Designing a nanobody against a bacterial NIPSNAP family protein

The target was a bacterial NIPSNAP family protein: MIVEERVYTTVAGGVPRYLDAWNRLGRDVQIEHLGAPLGVFSCDVGDLNTLTFLWPYTSAGERADRRARLMNDPRFSAFRGAVRDLLVSQRNRILLPVQPLSEGNI

The starting binder was a nanobody of 118 residues: QVQLQESGGGLVQAGGSLRLSCAASGSTSSFFEMGWYRQAPGKEREFVAAINIGGGAGYADSVKGRFTISRDNAKNTVYLQMNSLKPEDTAVYYCAVSKGDDDINVYWGQGTQVTVSS

A model of the two together, with the target as the first chain:
């Protein structure tokens, strides 16, 4: 399993606007192609105006295939168009799960 | 360095048609997505249409059925056929292209004026 972390920095006040557009235009099409994210987070303390998405995949090959389908979907093109001016920067990482964890608390 | 050359704007009467073109240069590969945005005076820039490298096209609700986006990957050129134009379509139209599948690396044109008179 791999996890793609996608961190978006928005303009001031942009996080609520991004989430509104995402819930209306982007969420369903992303879940249809990528599956459910492990989580979606805004920042309470620290780097304000950021959103973090965590997308799990079984492999880099699966990620490539699922993202290609998403990027070819016109509904996702419409979502990306709606939010493009809210985005200031983006930072992506591919994360590997650290296993095993302590059995007492996993 | 990516450079965008827009053309085809102008003045047209309501009900008329225009075709916008945007040629992109300065990249050795085809752009992943190409699109059009517009900005009317005193308003925020809004999405109009986008087309992905595979030819899938998405539109804003306000232009569906009237506008058609297309692309020529060999020329790195995107087109917007605008039919049944309304005064509300009056704006500066901007071409936008992206080289990859990320959400931020977008190149913008300088814009072309479209004016629709009643």
């Amino acid at each position: 399993m791999i996890v793609e972390e996608r961190v978006y920095t928005t303009v001031a006040g942009g996080v609520p606007r991004y989430l509104d557009a995402w819930n209306r235009l982007g969420r369903d099409v992303q879940i249809e192609h990528l599956g459910a994210p492990l989580g979606v987070f805004s920042c309470d303390v620290g780097d304000l105006n950021t959103l973090t998405f965590l997308w799990p995949y079984t492999s880099a090959g699966e990620r490539a295939d699922r993202r290609a389908r998403l990027m070819n979907d016109p509904r996702f093109s419409a979502f990306r168009g709606a939010v493009r001016d809210l985005l200031v920067s983006q930072r992506n990482r591919i994360l590997l799960p650290v296993q095993p964890l302590s059995e007492g608390n996993i | 360095q990516v450079q965008l050359q827009e053309s085809g704007g102008g003045l047209v009467q309501a009900g008329g048609s225009l075709r916008l073109s945007c040629a992109a240069s300065g990249s050795t590969s085809s752009f992943f997505e190409m699109g059009w945005y517009r900005q009317a005076p005193g308003k925020e820039r809004e999405f109009v249409a986008a087309i992905n490298i595979g030819g899938g096209a998405g539109y804003a609700d306000s232009v569906k059925g009237r506008f058609t986006i297309s692309r020529d990957n060999a020329k790195n050129t995107v087109y917007l056929q605008m039919n049944s134009l309304k005064p509300e379509d009056t704006a500066v139209y901007y071409c936008a292209v992206s080289k990859g599948d990320d959400d931020i690396n977008v190149y913008w044109g300088q814009g072309t004026q479209v004016t629709v008179s009643s």

The site comprised a helical stretch of the target from Met71 to Asp85, together with Arg17, Arg67, loop residue Leu87 and nearby strands. The binder's Glu33, in CDR1, formed salt bridges with target Arg80 and Arg84. Framework residues Tyr37 and Phe47 lay against the helical surface, CDR2 met target Asn72, and CDR3 reached target Leu87, Ser89 and Gln90.

Residues are numbered sequentially along each chain, without an antibody numbering scheme. Every structure and outcome here came from a model's prediction, and none from a laboratory measurement. Each mutant was built on the running best and compared with it.

Ala57Thr, in CDR2, gave a poorer predicted binder. Alanine had only grazed target Pro74, and the mutant could not be placed on the target with confidence. The branched threonine may have been too bulky there.

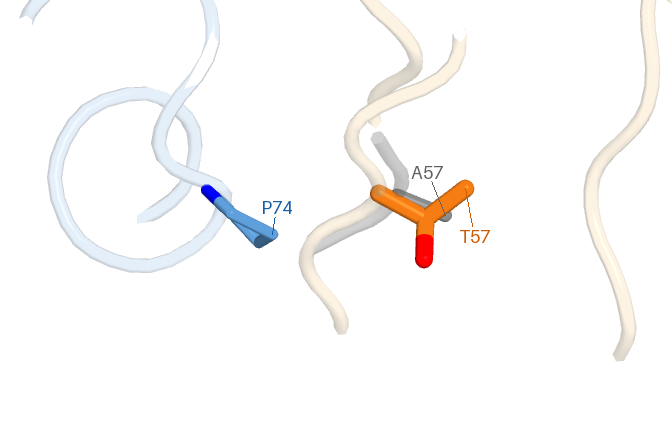
Ala57Thr laid onto the earlier pose near target Pro74, with the old side chain gray, the new one orange and the target blue. Each close-up shows one of several predicted models, with close polar atoms joined by dashes; the text counts only contacts that most of the models share.

Gly56Asn, next door, was a predicted loss. Glycine had brushed target Asn72 and Pro74, whereas asparagine yielded no reliable pose from which to read new contacts.

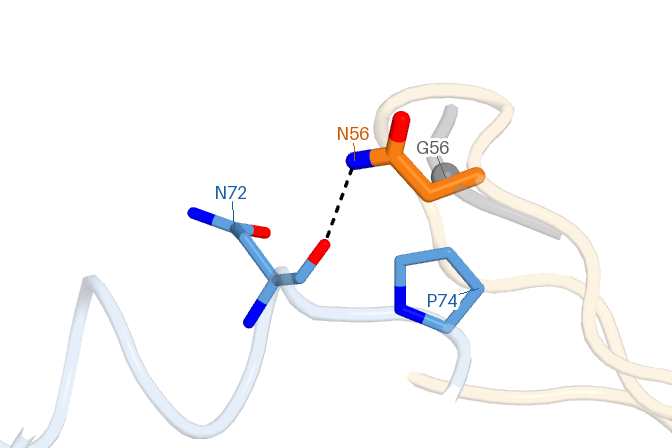
Gly56Asn beside target Asn72 and Pro74.

Asp103Glu, in CDR3, left predicted binding about the same and was not kept. The longer residue still rested on target Leu87, and added packing against target Arg80 and backbone hydrogen bonds to target Arg84 and Gln90. Extra contacts alone did not make a better design.

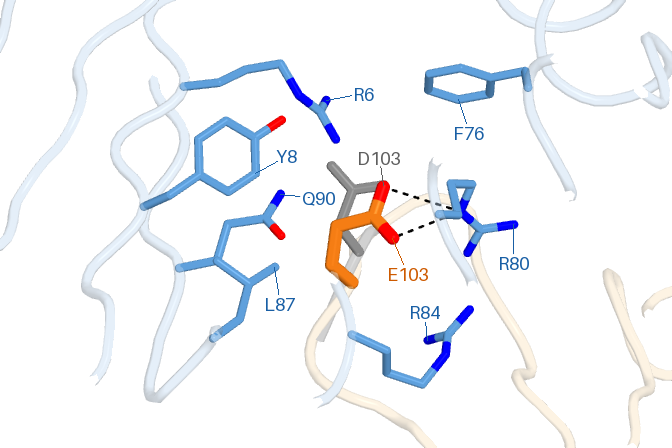
Asp103Glu among target residues including Arg80, Arg84, Leu87 and Gln90.

Asp103Gly was a comparable predicted binder and was set aside. Removing the side chain gave up the packing on target Leu87, while the backbone formed a hydrogen bond to target Gln90. The aspartate side chain seemed dispensable in this background.

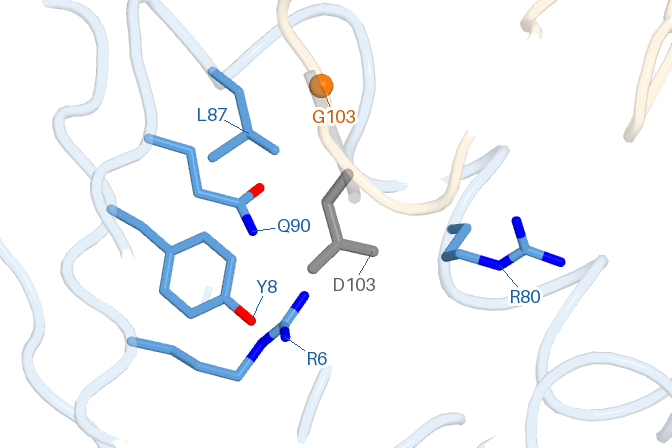
Asp103Gly with target Arg6, Tyr8, Arg80, Leu87 and Gln90.

The Gly56His mutant was expected to be a weaker binder. With a ring in place of the glycine that had skimmed target Asn72 and Pro74, no trustworthy complex emerged. This suggested little tolerance for a side chain here.

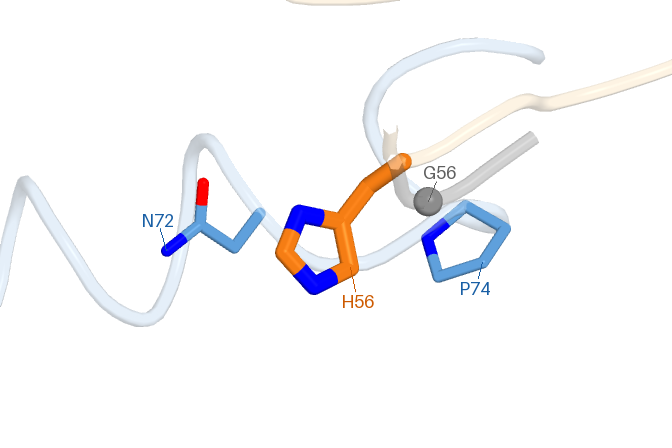
Gly56His near target Asn72 and Pro74.

Asp103Gln made no appreciable difference to predicted binding, so the starting design remained the running best. Glutamine lay against target Arg80 and Leu87, and its backbone bonded to target Gln90. Losses elsewhere may have offset this: binder Glu33 gave up its hydrogen bond to target Ser77, and binder Asn52 its contacts with target Asn72.

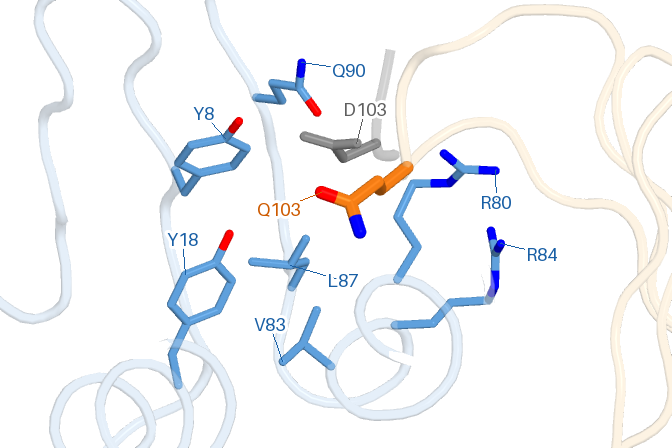
Asp103Gln among target residues including Arg80, Leu87 and Gln90.

Ser98Asp, in CDR3, produced a large predicted gain and became the running best. Serine had made no consistent contact, but aspartate formed salt bridges with target Arg80 and Arg84. These arginines lay about one helical turn apart, presenting a positive patch that probably suited the added carboxylate. Elsewhere in the binder, Glu33 gained packing on target Ser77 and the Asp102 backbone bonded to target Arg80, while Asp101 left target Met71.

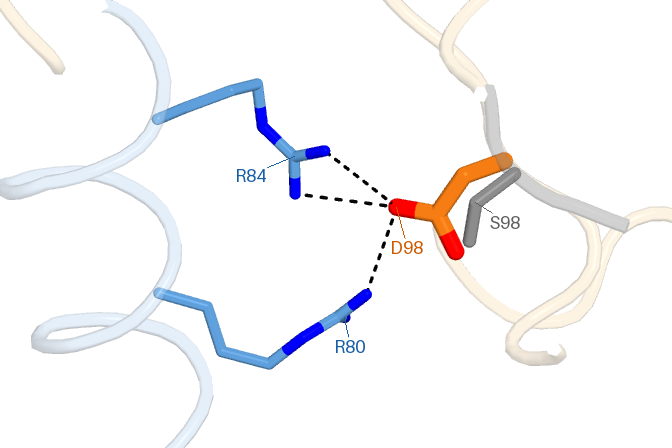
Ser98Asp with target Arg80 and Arg84.

Gly56Asn, now on the design carrying Asp98, gave a far poorer predicted binder. Where glycine had grazed target Pro74, asparagine hydrogen-bonded to target Asn72. However, binder Asn52 shifted its bond from that residue's backbone to its side chain, and binder Glu33 and Tyr37 lost packing on target Ser77 and Arg84, respectively. The new bond apparently came at the expense of the surrounding fit.

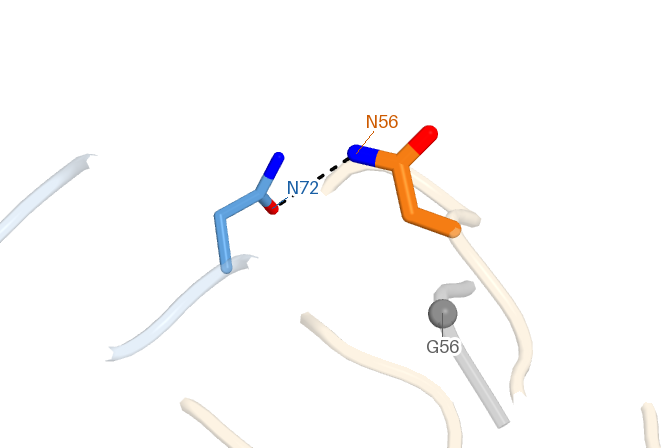
Gly56Asn beside target Asn72.

With Val106Thr, in CDR3, the nanobody was expected to be a weaker binder. Threonine kept valine's packing on target Arg84 and added a hydrogen bond to it, but the loop's other contacts changed. Binder Asp101 gained salt bridges to target Arg6 and Arg67 and packing on target Met71. Meanwhile, binder Asp102 lost its bond to target Arg80, and binder Asp103 lost a salt bridge to target Arg6 and a hydrogen bond to target Tyr8. The exchange seemed unfavorable overall.

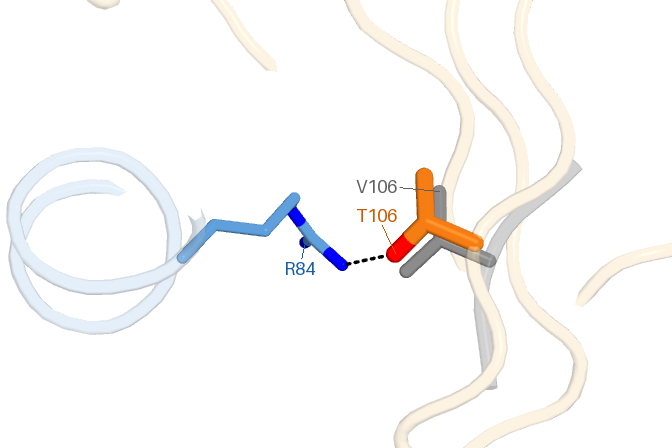
Val106Thr beside target Arg84.

Asp98Trp brought a large predicted loss. The carboxylate that had paired with target Arg80 and Arg84 was gone, and the mutant's placement was uncertain. Both lost charge and added bulk could have contributed.

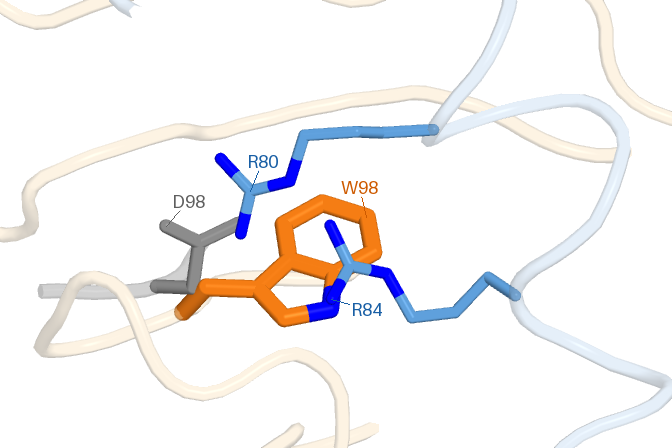
Asp98Trp with target Arg80 and Arg84.

Gly56Val was expected to be a much weaker binder. A faint contact with target Pro74 gave way to one with target Asn72. Binder Asn52 again switched from the backbone of target Asn72 to its side chain, and binder Glu33 lost packing on target Ser77. Since asparagine, histidine and valine all fared poorly, the loop probably depended on glycine's small size or backbone freedom.

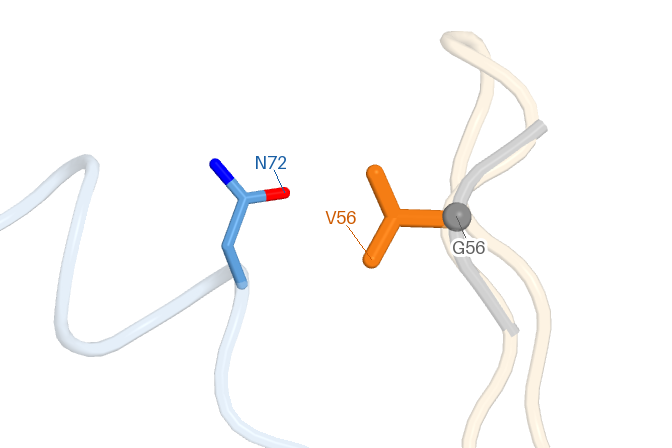
Gly56Val near target Asn72, with the old binder laid onto the new pose.

Glu33Gln, in CDR1, made a poorer predicted binder. The neutral amide hydrogen-bonded to target Arg80 and the backbone of target Ser77, but could not form glutamate's salt bridges to target Arg80 and Arg84. Binder Asp102 and Asp103 also lost their bonds to target Arg80, Arg6 and Tyr8. New contacts from binder Tyr37, Phe47 and Asn52 did not compensate. Because glutamine resembles glutamate in size, charge was the likely difference.

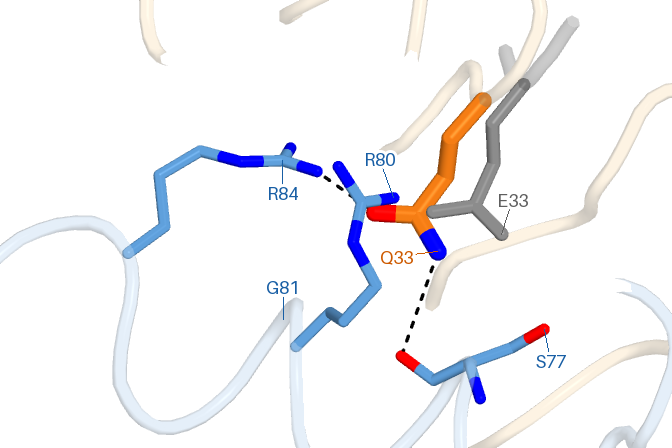
Glu33Gln with target Ser77, Arg80, Gly81 and Arg84.

Val106Ile led to a large predicted loss. Isoleucine rested on target Arg84 as valine had, so the local contact did not explain the outcome. Binder Asp102 gained a salt bridge to target Arg6, but it and binder Asp103 lost the same bonds as in the threonine mutant. Valine may have helped hold CDR3 in a favorable shape.

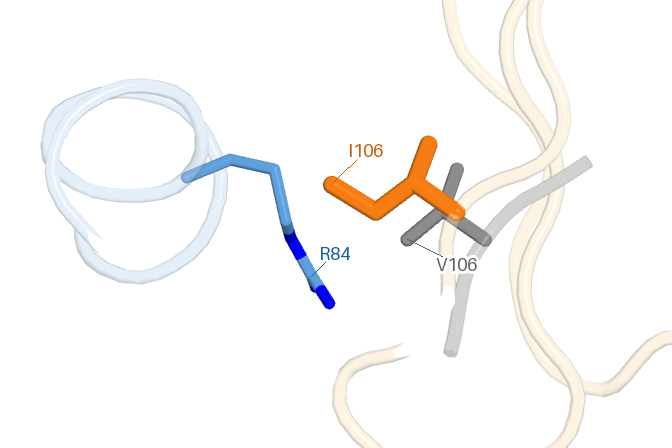
Val106Ile beside target Arg84.

Asn52Thr, in CDR2, was a poorer predicted binder. Asparagine had packed against target Asn72 and bonded to its backbone, whereas threonine only skimmed target Met71, Asn72 and Ser77. Its shorter reach probably cost the bond, and added packing between binder Asp103 and target Gln90 did not make up for it.

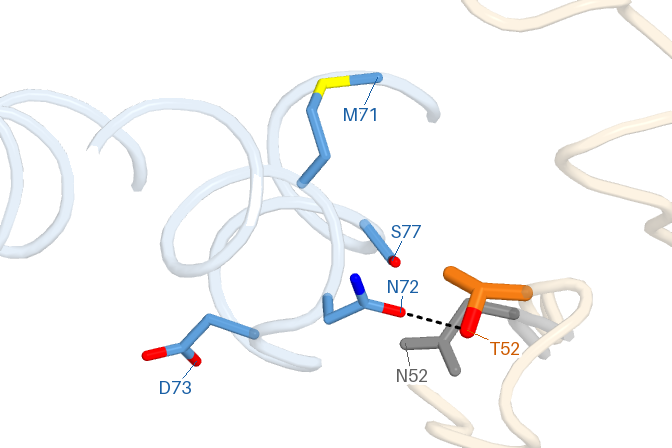
Asn52Thr with target Met71, Asn72, Asp73 and Ser77.

Gly54Lys, also in CDR2, was expected to be a stronger binder and joined Asp98 in the running best. Glycine had scarcely reached target Asn72, while lysine lay against it. No salt bridge appeared, so the benefit plausibly came from packing by the long side chain.

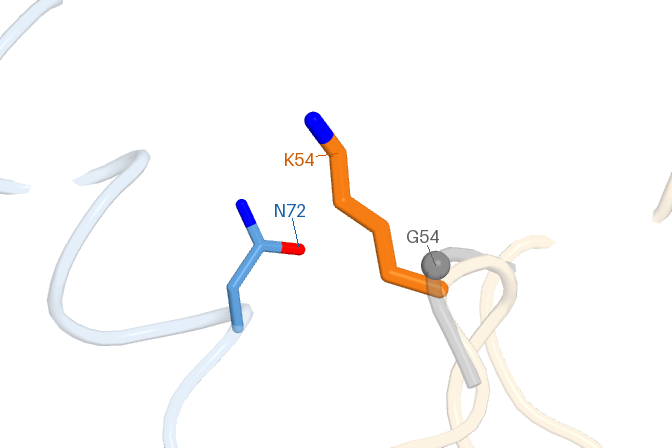
Gly54Lys beside target Asn72.

Gly58Ala, in CDR2, gave a better predicted binder and was carried forward. Glancing contacts with target Pro74 and Ala78 became packing against both, and against target Ser77. The added methyl group appeared to fill a small gap at the helix surface.

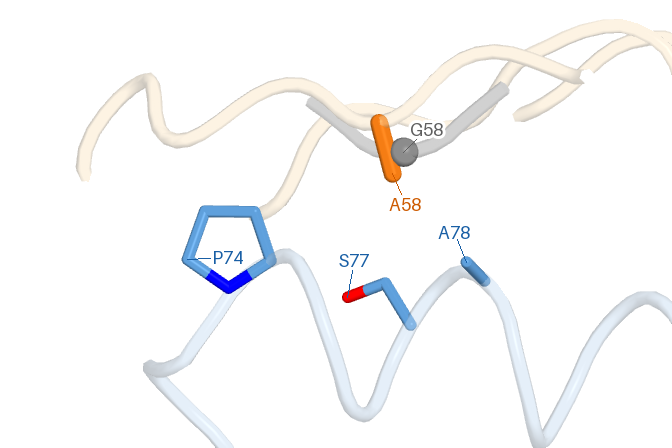
Gly58Ala with target Pro74, Ser77 and Ala78.

Asp98Gln was a predicted loss, leaving the running best unchanged. Salt bridges to target Arg80 and Arg84 were reduced to a hydrogen bond with the latter, and binder Asp102 and Asp103 lost their bonds to target Arg80. Binder Asp101 gained salt bridges to target Arg63 and Arg67, and binder Asn52 gained packing on target Asn72, but these were not enough. Together with serine and tryptophan, glutamine suggested that position 98 suited a short, negatively charged side chain.

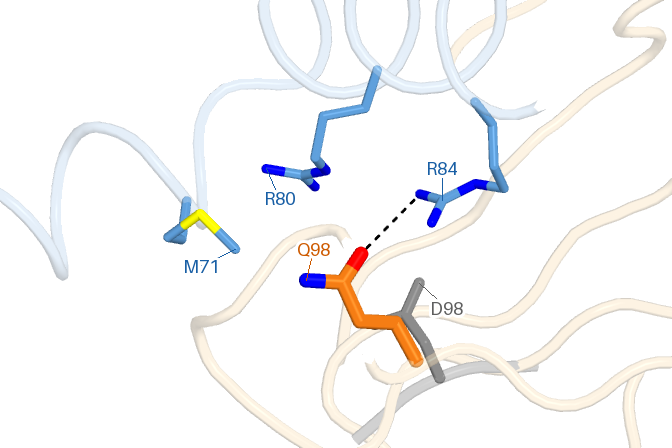
Asp98Gln with target Met71, Arg80 and Arg84.

The best design overall carried Ser98Asp, Gly54Lys and Gly58Ala. It was a far better predicted binder than the start, with a confidently modelled interface. Its sequence was: QVQLQESGGGLVQAGGSLRLSCAASGSTSSFFEMGWYRQAPGKEREFVAAINIKGGAAYADSVKGRFTISRDNAKNTVYLQMNSLKPEDTAVYYCAVDKGDDDINVYWGQGTQVTVSS

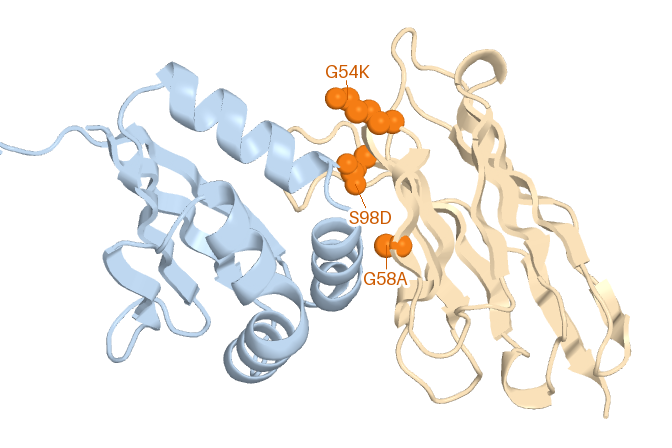
The final complex, with the target pale blue, the binder pale orange and the side chains that differ from the start as orange spheres.

Above all, the predictions favored acidic side chains at binder positions 33 and 98, facing the target's Arg80 and Arg84 patch. In CDR2 they favored Asn52 for its bond to the backbone of target Asn72, Lys54 for packing on that residue, and a small Ala58 against the helix. In CDR3 they preferred Val106, while position 103 tolerated several residues, at least before Asp98 was introduced.

Other binder contacts were never tested by substitution. The aromatic Phe32, Tyr37, Phe47 and Trp108 covered the helical surface, Ile104 lay on target Leu87, Ser89 and Gln90, and binder Glu44 and Arg45 paired with target Arg17 and Asp85. The predictions argued against neutralizing binder position 33 or 98, replacing Gly56, putting threonine at 52 or 57, or exchanging Val106 even for the closely related threonine or isoleucine.